# Fitting a minibinder to ribosomal protein uL5

The target is large ribosomal subunit protein uL5 from the Patescibacteria group, possibly a single domain of it: MLQETISTTIKEKLIKLTGRKQVLSLPRLSKVVLNYRVPDARDSQESLNSAIEELTAIAGQKPSLTKSKKSIANFKLRQGDPLALKVTLRGKRMYGFVEKLFSIVLPRLRDFKGLSLSSFDNSGNYNLTLKDQTYFPEIDLDKVSKIRSLQVTLGITTSSKDEAKMLLSALGLPFEKEDK

The starting binder has 66 residues in three helices: DEEERILRAFEEAEAALERVRRERGLSYRDRVRIARRAAERLLREGLSEEIASENYQLVMIAGALQ

Backbone model:
């Protein structure tokens, strides 16, 4: 009840300040999901422990294990074998992570020309893969033994690409100039 | 009392919206600072993470729509 009053009042104020009624229907970033693949974890507990430490430092909370749901006999992958680490960020940790992406991580990418609109999925979520965990300031370069890719999924409350692009741009995430 | 503290957190959130719309030349870091302060005040007064997060995002949007 009080929460609904806050949301309504603040949105009404924004309409008055901007003169734009469409502000009421604005999408929101609902979560950030980090997925950190550790395919060698089945053969090395040390690799798994190192990856857990790295993702915990990046995310600010401990990840959960994602395990294989099916056996793949010709690759000796058994159901239940650990394959990846996953953490879901919400609230303060969520927007703190987005600030870090804009201010530190994305500027370190050598060939970054802006986010691509083709990376939105059918649900309106945005998927970004960072090929190297060392782009993150929390990673101690002296302790890194293997380079790993981090998948970042930005969960958005709308499936409209135009609204999602506006939201992410407002949060500081730049898109390519020639959107297609 | 608790209700009065919550109302003051609302007032800070509204002031944050006004500030990012009124002030020119605010950097990204300035907008973040303003948005974080308002959102963190809401959290300290016991409002949900969802409300605080929504308020943070509304302040950032308001600053970008100039």
């Amino acid at each position: 009840m009080l929460q609904e009053t806050i949301s309504t009042t603040i949105k009404e104020k924004l309409i008055k300040l901007t003169g734009r009624k469409q502000v009421l229907s604005l999408p929101r970033l609902s979560k950030v999901v980090l997925n950190y693949r550790v395919p060698d974890a089945r053969d090395s507990q040390e690799s798994l422990n190192s990856a857990i430490e790295e993702l915990t430092a990046i995310a600010g909370q401990k990840p959960s294990l994602t395990k294989s749901k099916k056996s793949i006999a010709n690759f000796k992958l058994r159901q239940g074998d650990p394959l990846a680490l996953k953490v879901t960020l919400r609230g303060k940790r969520m927007y703190g992570f987005v600030e870090k992406l804009f201010s530190i991580v994305l500027p370190r990418l050598r060939d970054f020309k802006g986010l691509s609109l083709s990376s939105f999925d059918n649900s309106g979520n945005y998927n970004l893969t960072l090929k190297d965990q060392t782009y993150f300031p929390e990673i101690d370069l002296d302790k890194v033994s293997k380079i790993r890719s981090l998948q970042v999924t930005l969960g958005i409350t709308t499936s409209s690409k135009d609204e999602a692009k506006m939201l992410l741009s407002a949060l500081g995430l730049p898109f390519e100039k020639e959107d297609k | 009392d608790e209700e009065e503290r919550i109302l003051r957190a609302f007032e800070e959130a509204e002031a944050a919206l006004e500030r990012v719309r009124r002030e020119r030349g605010l950097s990204y870091r300035d907008r973040v600072r303003i948005a974080r302060r308002a959102a963190e005040r809401l959290l300290r007064e016991g409002l949900s993470e969802e409300i605080a997060s929504e308020n943070y995002q509304l302040v950032m949007i308001a600053g970008a729509l100039q």

The site is mostly helical. The binder's first helix lies along target I6, K13 and L17, and its second faces target K92, E99 and F102. Its third reaches target Y95, the loop carrying R28 and L29, and a nonpolar patch of L167, A170 and L171. Every structure and every effect on binding here is a computational prediction, not a measurement.

## The loops and the ends of the helices

Problem: Binder L65, in the tail, rests against target T18 and R20. Does L65F reduce the binder's affinity for the target?

Solution: No, predicted affinity seems steady, and the starting design stays. The ring lies against target L26 and M166 instead, while binder E50 loses its salt bridge to target R28. The gains and losses may cancel.

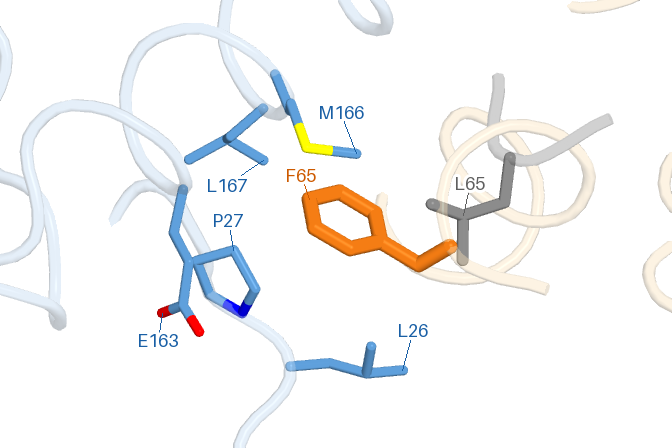
L65F near target L26 and M166, with the old binder overlaid on the new pose, the old side chain in gray, the new in orange and target residues in blue. Here and below, any dashes link polar atoms that lie close in one sampled model; the text follows the consensus of the predictions, so the two can differ.

Problem: Binder L47, in the loop before the third helix, touches target Q3. Would L47V hurt how this binder sticks to the target?

Solution: No, it is actually predicted to help, and this becomes the best design so far. V47 has no lasting target contact, but binder E3, I6 and L7 gain contacts around target I6 and T9, while binder F10, L17 and E18 lose some packing. The shorter side chain may act indirectly, letting the first helix settle differently.

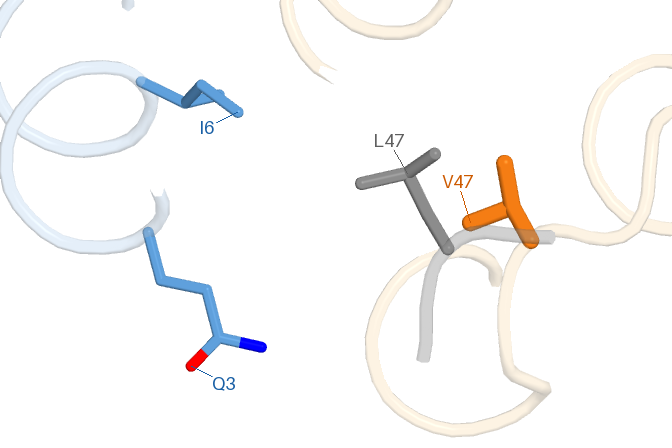
L47V with target Q3 and I6.

Problem: Binder L43, in the second helix, makes no regular contact with the target. Does binding get worse or better with L43F?

Solution: Much worse, by the prediction, so L43 stays. The ring also stays clear of the target, and the first helix trades its recent contacts for others through binder F10, E14 and L17. No direct contact explains the drop, though extra bulk might disturb the binder's own packing.

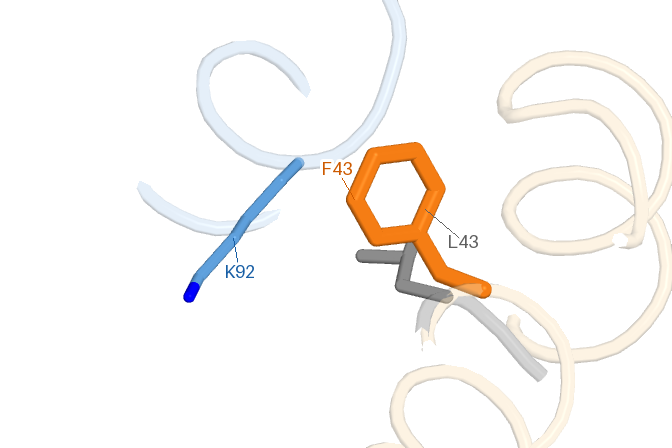
L43F with target K92.

Problem: In the third helix, binder Q57 lies against target R28, L29 and L171 and hydrogen-bonds to the L29 backbone. Binder I61 touches target A170. Is the interaction likely to be reinforced by Q57S with I61L?

Solution: No, it is predicted to be badly undermined, and neither mutation is kept. The binder cannot be placed reliably. Serine may be too short to reach the backbone as glutamine does, but this design cannot separate the two mutations.

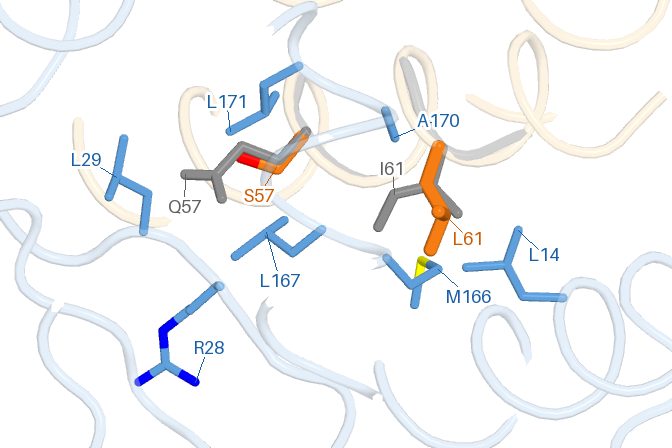
Q57S and I61L overlaid on the earlier pose, near target R28, L29, A170 and L171.

## The first and second helices

Problem: Binder E11, in the first helix, forms a salt bridge with target K13, while binder E40, in the second, currently has no steady partner. Estimate whether E11W with E40D improves, impairs or maintains binding.

Solution: The pair improves predicted binding, and both are carried forward. W11 makes no lasting target contact. D40 forms a salt bridge with target K92, which also comes close to the positive binder R36. The acid may ease that repulsion, though either mutation could account for the gain.

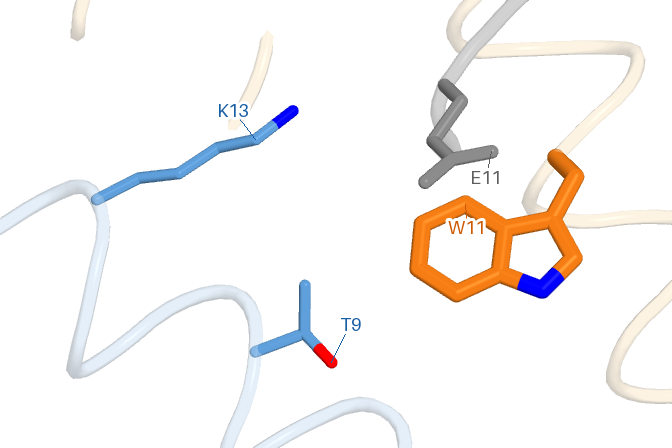
E11W with target T9 and K13.

Problem: In the first helix, binder E3 touches target L2, and binder E14 forms a salt bridge with target K13. Imagine a version that differs from the best design so far only by E3F and E14F. How would its affinity compare?

Solution: Predicted affinity is far lower, so both glutamates stay. F3 still meets target L2, F14 lies against target I10 and K13, and contacts appear elsewhere. The lost salt bridge, or the cost of exposed rings, may outweigh the added packing.

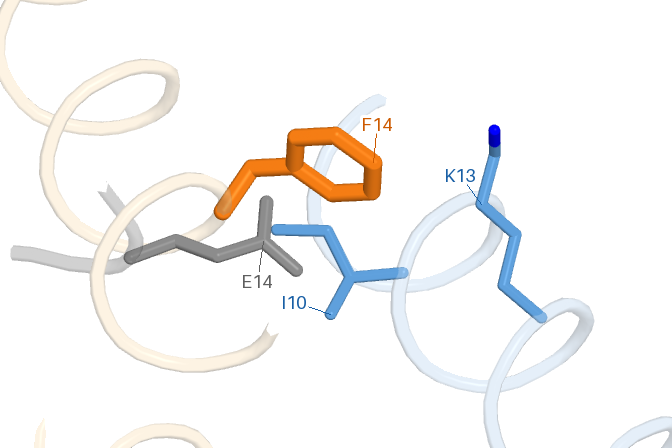
E14F with target I10 and K13.

Problem: Binder R21, late in the first helix, now has no consistent target contact. Does R21F reduce affinity?

Solution: No, computed affinity seems steady, and R21 remains. The ring meets target L17 and T18. Among other shifts, binder E18 gains a salt bridge to target K13, while binder R31 and I61 lose their hold on target A170. This looks like an even trade.

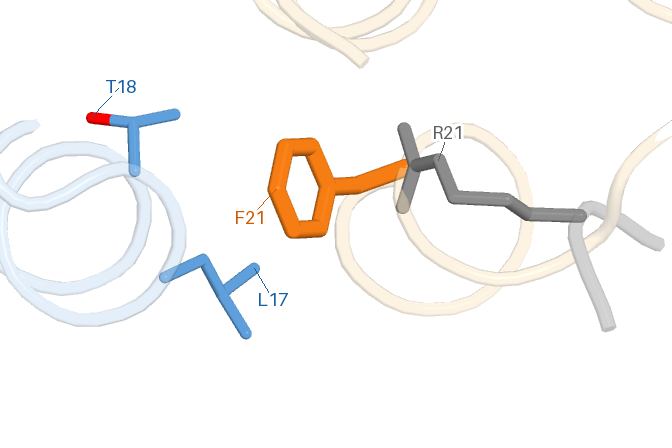
R21F near target L17 and T18, with the old binder overlaid on the new pose.

Problem: Binder F10 touches target I10. Binder R36 lies against target Y95, close to K92, and forms a salt bridge with E99. Binder E49, opening the third helix, grazes target R90, G91 and K92. Would F10I, R36I and E49M together hurt binding?

Solution: Yes, they are predicted to hurt severely, and none is kept. No dependable bound arrangement emerges. Isoleucine cannot replace arginine's salt bridge, which is one plausible cause among these simultaneous changes.

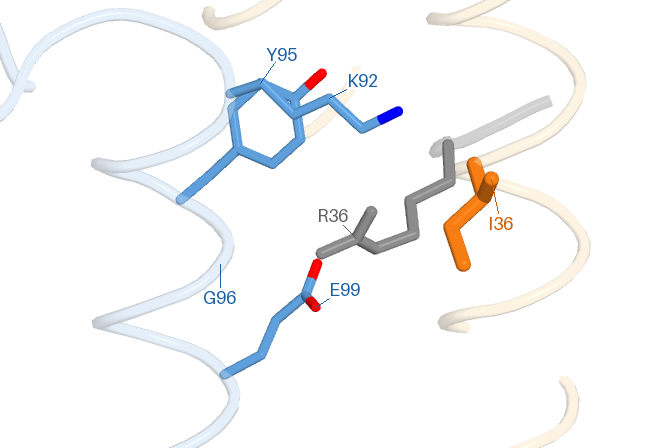
R36I overlaid on the earlier pose, near target K92, Y95 and E99.

Problem: Binder L7 and F10, in the first helix, and I51, in the third, touch target I6, I10 and Q3 respectively. Does binding get worse or better with L7F, F10L and I51M?

Solution: Far worse is the prediction, and the design is dropped. The binder's position becomes uncertain, leaving no contacts to interpret. These side chains all remain nonpolar, so the trouble may lie in their shapes.

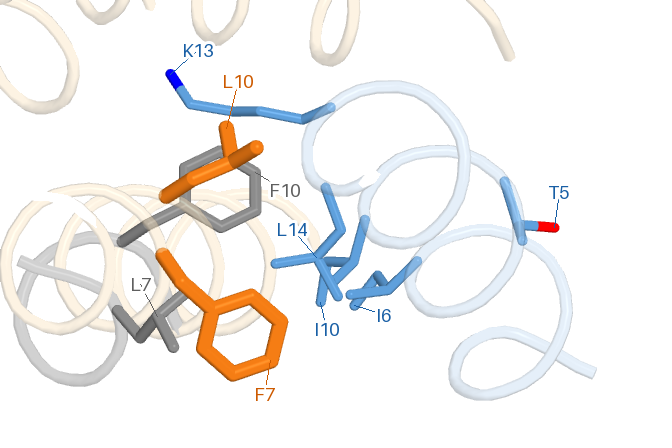
L7F and F10L with target I6, I10 and K13.

Problem: Binder E2, at the start of the first helix, brushes target L2, and binder V32, in the second, rests on target E99. Is the interaction likely to be reinforced by E2D with V32H?

Solution: No, it is expected to be greatly undermined, so both are discarded. D2 has no steady target contact. H32 still touches target E99, now joined by binder Y28, but that glutamate loses its salt bridge to binder R36 and its hydrogen bond to binder Y56. The larger histidine may crowd this network, although it is not tested alone.

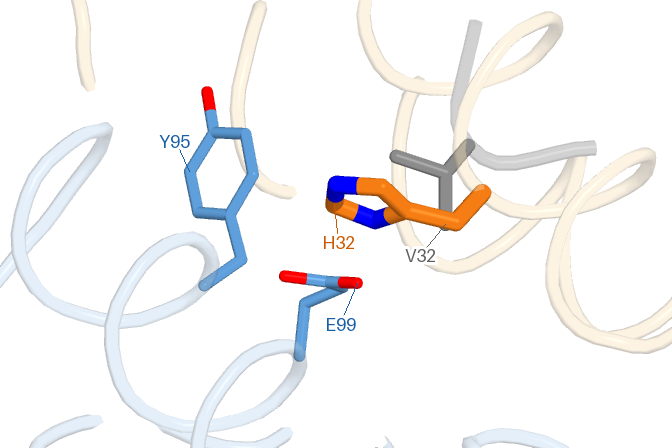
V32H with target Y95 and E99.

## The third helix and the tail

Problem: Binder R8, in the first helix, has no regular target partner. Binder E54, in the third, touches target Q3 and forms a salt bridge with target R28. Estimate whether R8E with E54D improves, impairs or maintains binding.

Solution: The pair roughly maintains predicted binding and is not adopted. E8 stays off the target, while D54 leaves target Q3 but keeps the salt bridge. Either acid seems long enough to reach the flexible arginine.

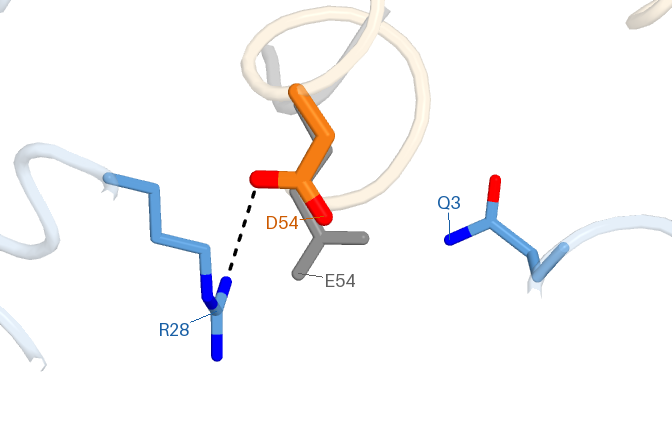
E54D with target Q3 and R28.

Problem: Binder Y56 lies against target Y95 and hydrogen-bonds to target E99. Binder A64 and L65 touch target A170 and L17 respectively. Imagine the best design so far with only Y56R, A64M and L65Y added. How would its affinity compare?

Solution: Modelled affinity is much lower, and the mutations are set aside. The complex has no trustworthy arrangement. Arginine may fit poorly in place of the ring, or the larger residues near the tail may crowd the target.

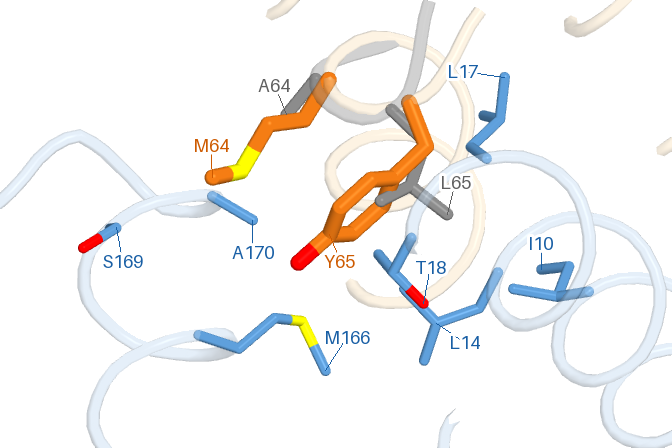
A64M and L65Y overlaid on the earlier pose, near target L17, M166 and A170.

Problem: Binder E2 still skims target L2, binder Y56 meets target Y95 and E99, and binder L65 touches target L17. Do E2L, Y56M and L65Y reduce affinity?

Solution: Yes, predicted affinity falls sharply, and none is retained. Again the binder finds no convincing placement. Methionine lacks tyrosine's ring and hydroxyl, but this design and the previous one also share L65Y, so the cause is ambiguous.

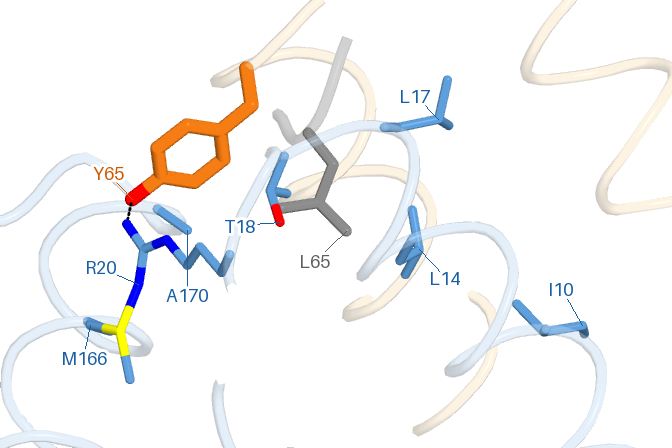
L65Y with target L17, T18 and M166.

Problem: Binder L7 touches target I6. In the third helix, binder N55 has no steady target contact, and binder I61 meets target L26 and A170. Would L7R, N55M and I61L hurt how the binder sticks?

Solution: No, they are predicted to help, and all three join the best design so far. R7 only grazes target T5 and T9, M55 stays off the target, and binder F10 leaves target I10. L61 nestles against target L167 and A170, a nonpolar patch that may suit its branching, though no single mutation can take the credit. Its presence here suggests that Q57S was the harmful partner earlier.

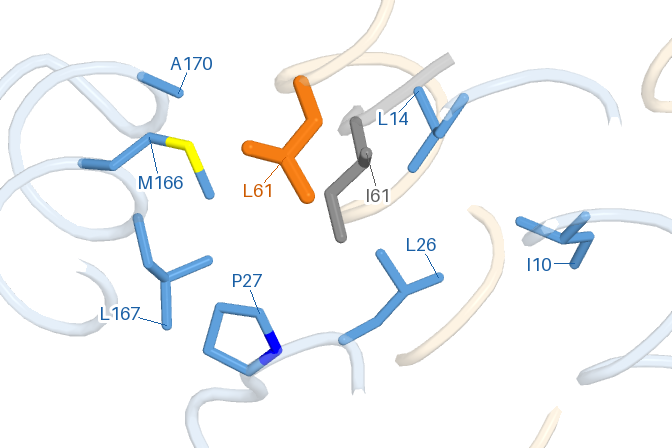
I61L with target L26, L167 and A170.

## Aromatic side chains and a backbone contact

Problem: Binder F10, in the first helix, now leans on target K13. Does binding get worse or better with F10I alone?

Solution: Most likely neither, according to the prediction, so F10 stays. The isoleucine meets target I6, and binder L17 and E18 gain packing. Meanwhile binder E49 loses a hydrogen bond and binder E54 its salt bridge. A ring seems optional here, which points toward R36I or E49M in the earlier design containing F10I.

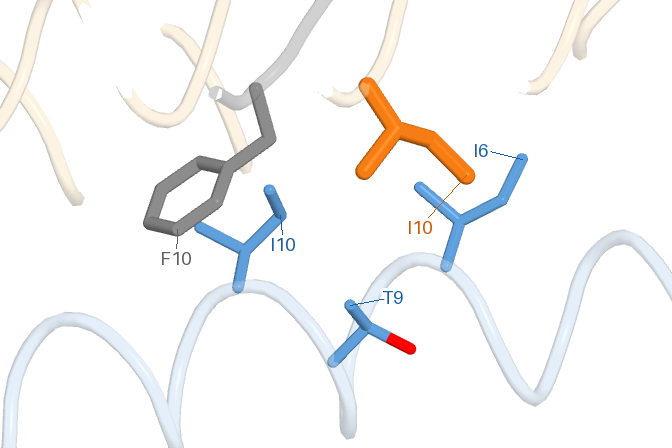
F10I near target I6, T9 and I10, with the old binder overlaid on the new pose.

Problem: Binder E49 touches target G91 and hydrogen-bonds to the backbone of target K92. Is the interaction likely to be reinforced by E49D?

Solution: No, it is predicted to stay about as it is, and E49 remains. The shorter acid just brushes target G91 and lacks the hydrogen bond, while binder L58 gains contact with target I6. That bond appears dispensable, or easily compensated.

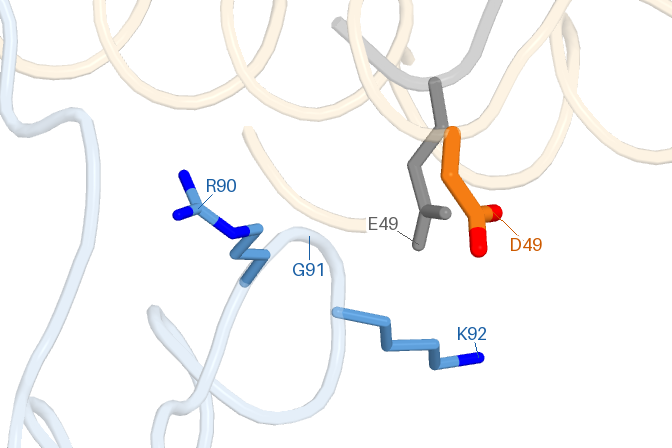
E49D with target R90, G91 and K92.

Problem: Binder Y56, midway along the third helix, still rests against target Y95 and hydrogen-bonds to target E99. Estimate whether Y56E alone improves, impairs or maintains binding.

Solution: It strongly impairs predicted binding, so tyrosine stays. No reliable complex emerges. Glutamate probably sacrifices the aromatic packing and puts a negative charge beside target E99. Losing tyrosine could likewise explain the designs containing Y56R and Y56M.

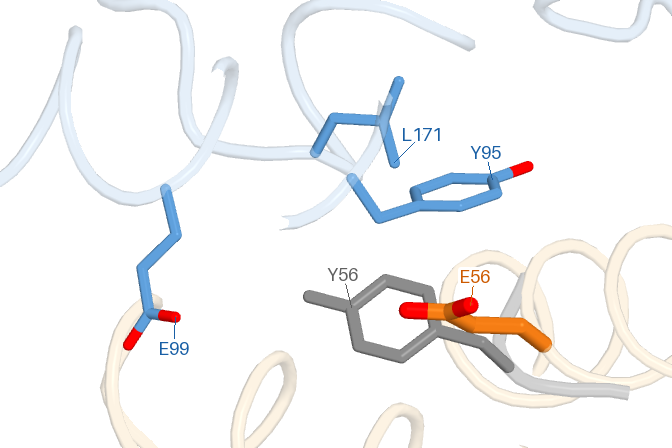
Y56E with target Y95, E99 and L171.

## The whole interface

The best design overall carries L7R, E11W, E40D, L47V, N55M and I61L. It is predicted to bind far better than the start, with a confidently modelled interface.

Its sequence is: DEEERIRRAFWEAEAALERVRRERGLSYRDRVRIARRAADRLLREGVSEEIASEMYQLVMLAGALQ

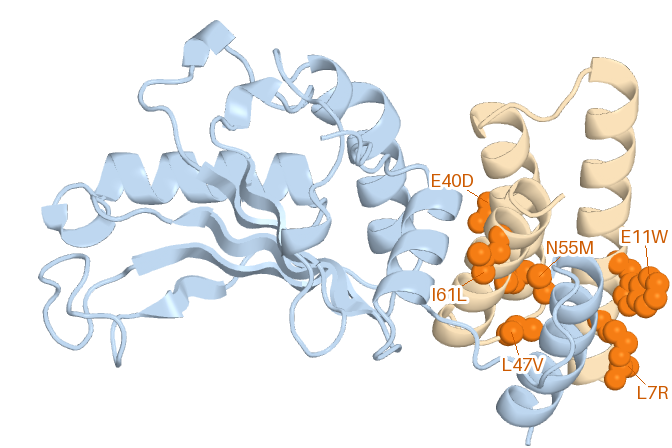
The whole final complex, with the target in pale blue, the binder in pale orange and side chains that differ from the start as orange spheres.

The predictions favor a binder built around target Y95 and E99. The clearest preference is for tyrosine at binder position 56, supplying both a ring and a hydrogen bond. Combined mutations also suggest keeping arginine at 36 for its salt bridge, a compact valine at 32, and glutamine at 57 to reach the target L29 backbone.

Around that center, the favored binder has acids at 14, 40 and 54, facing target K13, K92 and R28. Its nonpolar M60, L61 and A64 cover target L167, A170 and L171. Binder positions 10, 21, 49 and 65 each tolerate the single replacement tried.

Residues without target contact matter too, since the predictions prefer the smaller option at binder positions 43 (leucine) and 47 (valine). They argue against replacing binder Y56 and, more tentatively, against crowding target E99 or trading the acids at binder positions 3 and 14 for aromatic bulk.